Client: The target is a T9SS type A sorting domain-containing protein from Coprobacter, possibly just one domain of it, and the binder is a 94-residue minibinder.

Target sequence: MALGLISAFNSFFTSDTKIRYTLSEDVVNANLYIYNMQGTQIKNISGLSGGAGVITINGRELKAGMYIYTLIADGKEVDTKRMILTD

Starting binder: SLVKRFKSYRSYFKGEDTPIGKKAVEIGVKYAKELEKLSEQEQKQGLWLIANLVKSFLDGDEDQIAEIIKQSKESAKVAEVITKALAELLALNQ

Predicted complex (target, then binder):
Amino acid sequence: MALGLISAFNSFFTSDTKIRYTLSEDVVNANLYIYNMQGTQIKNISGLSGGAGVITINGRELKAGMYIYTLIADGKEVDTKRMILTD
Amino acid sequence: SLVKRFKSYRSYFKGEDTPIGKKAVEIGVKYAKELEKLSEQEQKQGLWLIANLVKSFLDGDEDQIAEIIKQSKESAKVAEVITKALAELLALNQ
Repeated sequence: MALGLISAFNSFFTSDTKIRYTLSEDVVNANLYIYNMQGTQIKNISGLSGGAGVITINGRELKAGMYIYTLIADGKEVDTKRMILTD
Repeated sequence: SLVKRFKSYRSYFKGEDTPIGKKAVEIGVKYAKELEKLSEQEQKQGLWLIANLVKSFLDGDEDQIAEIIKQSKESAKVAEVITKALAELLALNQ
């Protein structure tokens, strides 16, 4: 069973953060988790499926800082990134 | 200013107090200053790109560096700045 790949995250500033992902078309269910640097889960975006997509997070939900973004596809971690969210 | 905002992210950079890290931070400051010459939208995009470029360089994350360069190409002016910053960063490994 092939699991998906995440190729990149990006941030679109002003009021929104945009996170781009790409998963194998075979992926049935995926989640994007966002943690602060203390390990606290800030967001869980569920219901992602195979293919490419973009997630938009309201800019008022996250303050500037560094965050950990983890993509789990069909129960398996497929990518983890640390990226600075700028204000 | 973009320079002050870039400097505020310094603690997130791996090895920022090493000789290579100090030079990488100086390159980031140099190009954050260049970004101040651009439009407000380009400055916001450029700040994200330069901060995460320096971080990715110091982490050794080549895939993320490639993605940052790809994203910078949405603006020719931003791409010019980010590409020059990358060239200087890569020269540190010479």

Where do they meet?

Consultant: Mainly on the target's strands, around M66 and K81 to I84, and on its tail, T86 and D87. None of these binders has been made or assayed, so all structures and outcomes are predictions.

Client: Binder Y12 rests against target G65, M66 and I84. Will the target be bound less tightly after Y12F?

Consultant: No, about equally tightly in the prediction, so the starting design remains the baseline. Phenylalanine covers the same residues, suggesting that the hydroxyl contributes little.

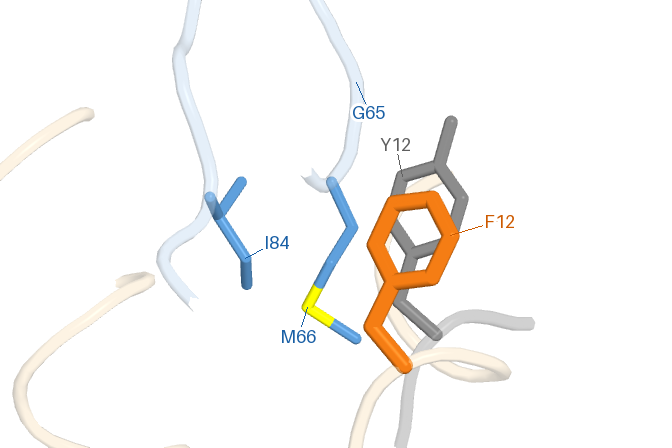
Y12F beside target G65, M66 and I84, with the old side chain gray, the new one orange and target residues blue. These views use one predicted model apiece and draw its polar contacts as dashes; a bond that most other predictions lack is treated as absent in the text.

Client: Binder N52 touches target I84 and hydrogen-bonds to its backbone. In which direction does N52Y push binding?

Consultant: Downward, as modelled, with no reliable bound arrangement. Tyrosine is probably too bulky to reproduce asparagine's close approach to the backbone.

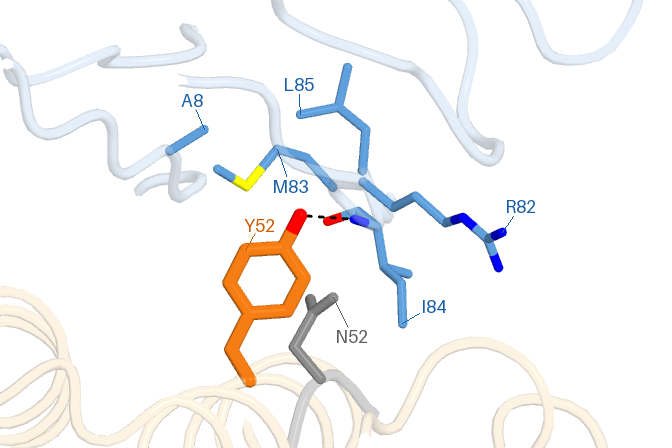
N52Y near target R82, M83, I84 and L85.

Client: Binder F13 touches target I84, while binder K55 lies against M66, R82 and I84 and hydrogen-bonds to R82's backbone. Up, down, or flat for F13V+K55N?

Consultant: Down, by prediction, and the binder's placement becomes uncertain. Both shorter side chains may leave I84 less covered, but their effects cannot be separated.

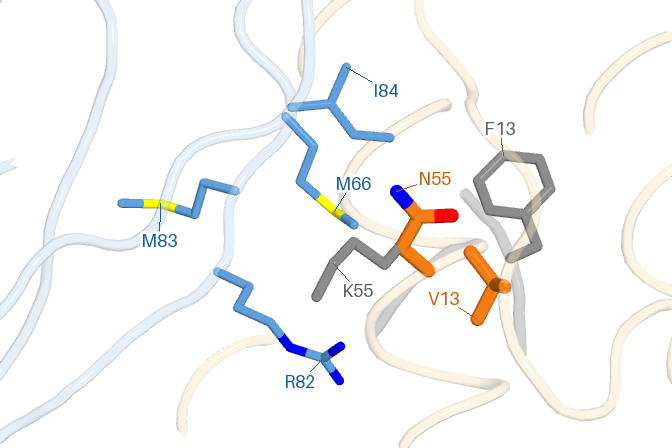
F13V+K55N overlaid on the baseline pose, near target M66, R82 and I84.

Client: Binder R5 forms a salt bridge with target D87, and binder K44 has no lasting contact. Does R5Y+K44R loosen the hold?

Consultant: Yes, it is expected to, and no convincing complex emerges. Tyrosine cannot supply the charge that pairs with D87, a plausible cause, though K44R may contribute.

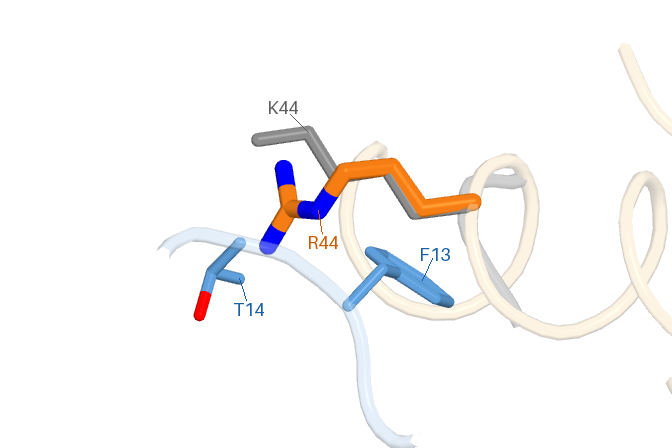
K44R overlaid on the baseline pose, near target F13 and T14.

Client: Binder L47 leans on target T86, and K55 on M66, R82 and I84. Which way does L47S+K55I move binding?

Consultant: Predicted binding stays roughly put, as does the baseline. Serine only grazes T86, while isoleucine keeps M66 and I84. Binder Y12 now makes a backbone hydrogen bond to target R82, and binder A51 meets I84, so gains may offset losses.

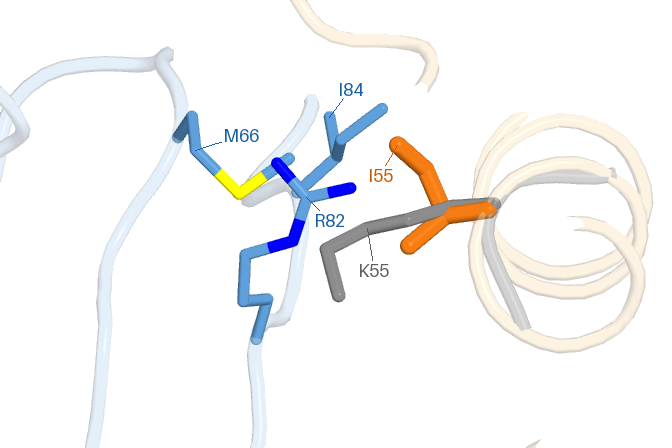
K55I near target M66, R82 and I84, with the old binder overlaid on the new pose.

Client: Binder Y9 covers target I84 and T86 and hydrogen-bonds to D87. Binder D61 pairs with target K81. Up, down, or flat for Y9Q+D61L?

Consultant: Down, in the computation, with no dependable pose. The candidate gives up both a nonpolar surface and a salt bridge, and either loss could matter.

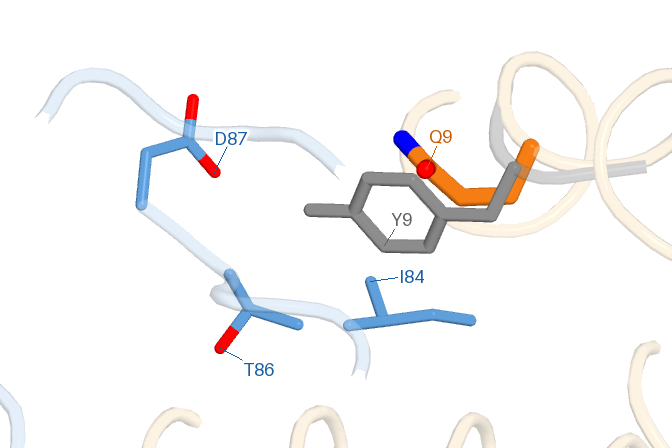
Y9Q overlaid on the baseline pose, near target I84, T86 and D87.

Client: Take binder Y12, on target G65, M66 and I84, together with D61, paired with K81. Is binding weaker after Y12R+D61Q?

Consultant: Yes, it is predicted to be, and the binder finds no clear position. Arginine brings charge to a nonpolar patch, and glutamine removes the charge facing K81. Both seem unfavorable, but neither is isolated.

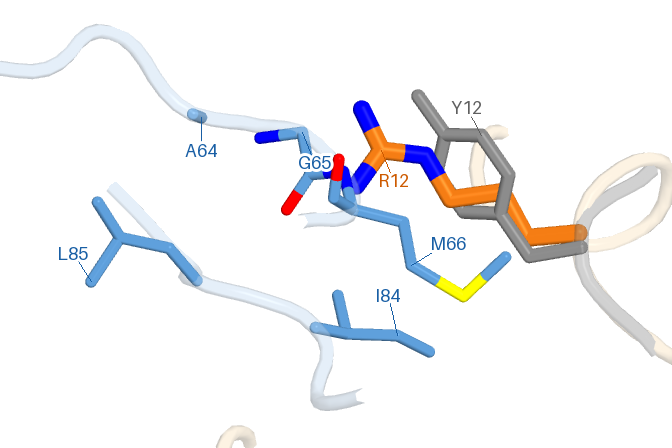
Y12R overlaid on the baseline pose, near target G65, M66 and I84.

Client: In which direction does Y9M alone push binding, given Y9's contacts with target I84, T86 and D87?

Consultant: Nowhere much, as modelled, and it is not adopted. Methionine keeps only the T86 contact. A sizeable nonpolar side chain apparently suffices, without the hydrogen bond to D87.

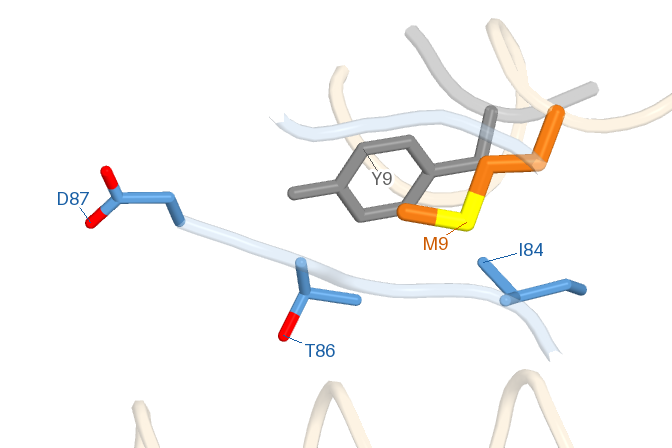
Y9M beside target I84, T86 and D87.

Client: Binder N52 bonds to the backbone of target I84, and binder Q71 brushes target F9 and R20. Up, down, or flat for N52S+Q71F?

Consultant: Down, in the prediction, leaving no trustworthy pose. Serine may be too short to reach the backbone. Together with N52Y, this hints at a close fit for asparagine, although Q71F could also be responsible.

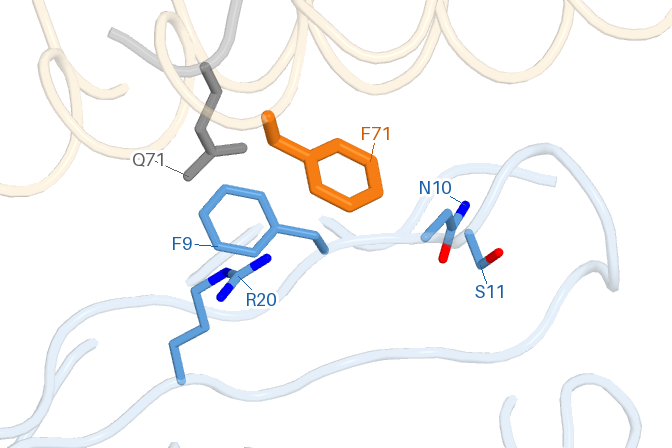
Q71F near target F9, N10, S11 and R20.

Client: Binder Q45 has no stable contact, and K55 lies on target M66, R82 and I84. Will the target be held less tightly after Q45Y+K55L?

Consultant: No, far more tightly by prediction, and this candidate becomes the baseline. Tyrosine reaches target N10, S11 and F12, while leucine keeps lysine's neighbors and adds M83. Binder E42 also meets target F12, and binder Y12 gains a backbone hydrogen bond to R82. Broader coverage and a better nonpolar fit probably help, but neither mutation can be credited alone.

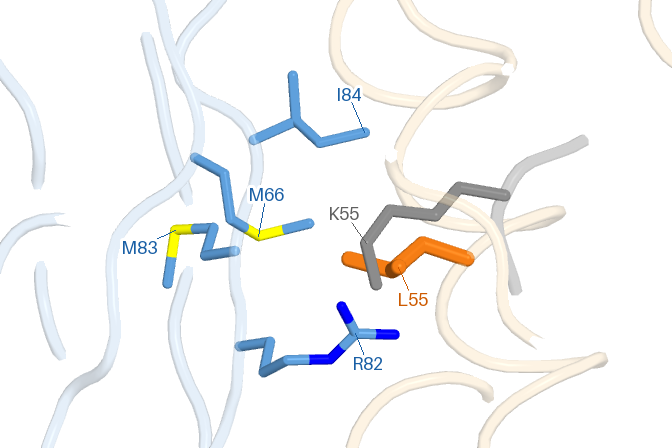
K55L beside target M66, R82, M83 and I84.

Client: Binder L55 now touches target M66, R82, M83 and I84, and binder E74 touches target F12. Which way does L55I+E74R push binding?

Consultant: Downward, as computed. Isoleucine misses M83, and arginine hardly reaches F12. Binder K44 gains a hydrogen bond to target S15, but binder S75 leaves F12 and Q64 leaves K81. Isoleucine was tolerated earlier, so it may simply fit less fully than leucine, or E74R may carry the cost.

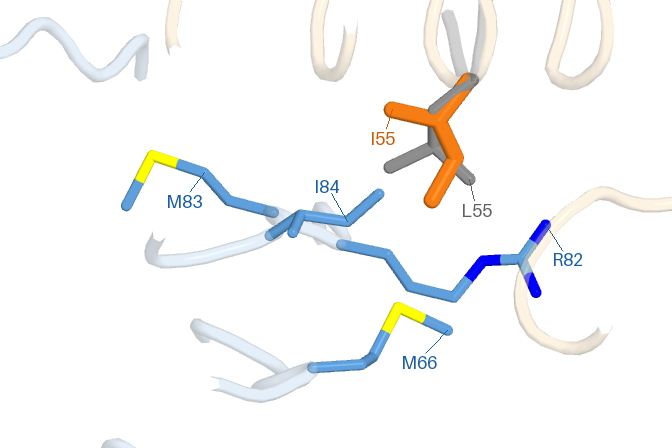
L55I beside target M66, R82, M83 and I84.

Client: Binder K70 sits near the like charge of target R20, and binder L86 makes no steady contact. Up, down, or flat for K70E+L86K?

Consultant: Essentially flat, in the prediction, so the baseline stands. The likely repulsion goes, but glutamate forms no lasting salt bridge, K86 stays unengaged, and binder Q64 slips off target K81. Opposite charges nearby do not guarantee a pairing.

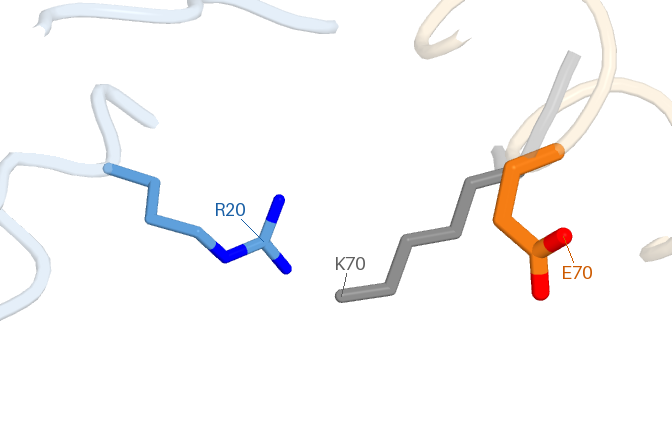
K70E near target R20.

Client: Binder Y9 rests on target I84 and T86, which binder A51 only skims. Does Y9R+A51L weaken binding?

Consultant: Yes, modelled binding weakens. Leucine settles against I84, but arginine merely brushes A64 and I84. Although binder E74 gains a hydrogen bond to target F12's backbone, binder Y12 loses G65 and binder F13 loses I84. Added charge or crowding may be displacing these rings.

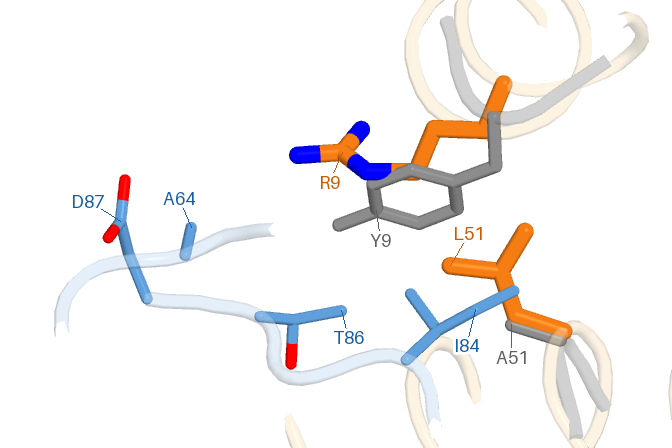
Y9R+A51L near target A64, I84, T86 and D87.

Client: Binder A76, in helix 5, has no regular contact with the target. In which direction does A76P push binding?

Consultant: Upward, by prediction, making it the new baseline. Proline makes no steady contact either, but binder E74 gains a hydrogen bond to target F12's backbone. Proline often suits the start of a helix and may steady the preceding turn. That bond also appeared in the previous candidate, so it is no full explanation.

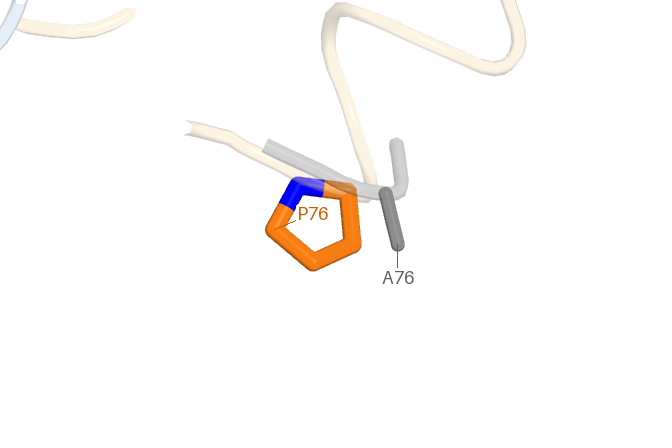
A76P, with no target residue close enough to be drawn.

Client: Binder Y12 now touches target M37, G65, M66 and I84, with a backbone hydrogen bond to R82. Binder E74 touches and bonds to target F12. Up, down, or flat for Y12D+E74R?

Consultant: Sharply down, as predicted. Aspartate keeps only M66 and the backbone bond, and arginine barely reaches target F12 and F13. Binder E42 also leaves F12, and Q64 leaves K81. Replacing a ring with a small charged group probably uncovers the nonpolar patch, though E74R may share the blame.

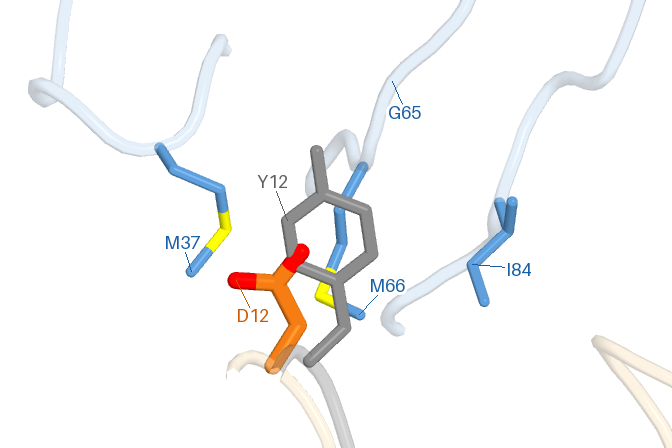
Y12D near target M37, G65, M66 and I84.

Client: Binder K70 still lies near target R20's positive charge, and binder A79 has no lasting contact. Will the target be bound less tightly after K70A+A79G?

Consultant: No, more tightly in the prediction, and both mutations join the baseline. Neither new residue holds a contact. Binder W48 gains a hydrogen bond to target T17, while binder Y12 loses M37. Relieving repulsion might help, but K70E+L86K also removed that lysine without benefit, so the contacts leave the cause unsettled.

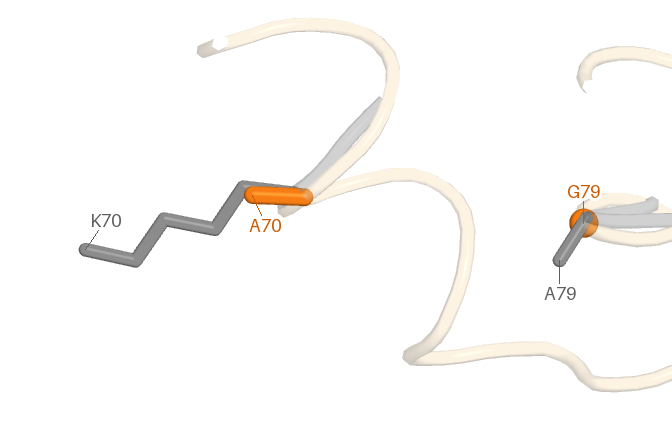
K70A+A79G, with no target residue near enough to be shown.

Client: Which design comes out best overall?

Consultant: The one carrying Q45Y+K55L+K70A+A76P+A79G. Its predicted binding is far better than the starting design's, and its interface is modelled with confidence.

Final binder: SLVKRFKSYRSYFKGEDTPIGKKAVEIGVKYAKELEKLSEQEQKYGLWLIANLVLSFLDGDEDQIAEIIAQSKESPKVGEVITKALAELLALNQ

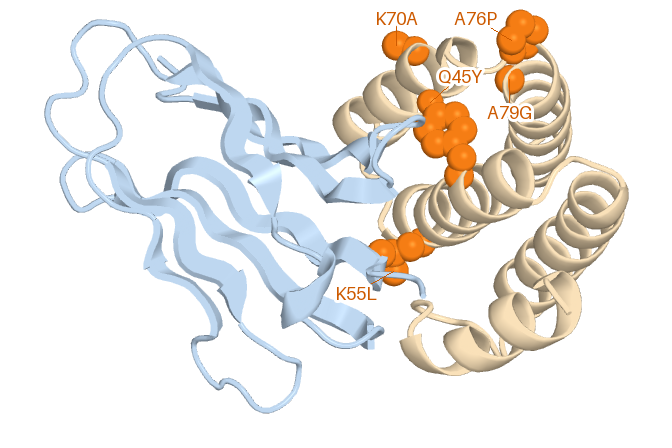
The final complex, with the target pale blue, the binder pale orange and side chains that differ from the start as orange spheres.

Client: What does this target want from a binder?

Consultant: The predictions favor nonpolar cover over target M66, I84 and T86: an aromatic ring at binder position 12, tyrosine or methionine at 9, leucine at 55, and F13 alongside. They also favor keeping binder N52, which hydrogen-bonds to I84's backbone. Binder W48 bonds there too and reaches target A8 to N10 and T17, though no candidate varies it.

On the target's N10 to F12 stretch, the favored design places Y45, supported by Q41, E42 and S75. Around the edges, binder D59, D61 and E67 pair with target R82, K81 and R20, and binder R5 bonds to D87's backbone. Proline at 76 appears to help indirectly, as does the combination of alanine at 70 and glycine at 79.

The predictions argue against a bulky ring at 52. More tentatively, because these mutations come in pairs, they disfavor charge at 9 or 12, small polar replacements at 52 or 55, arginine at 74, and removing the charges of binder R5 or D61.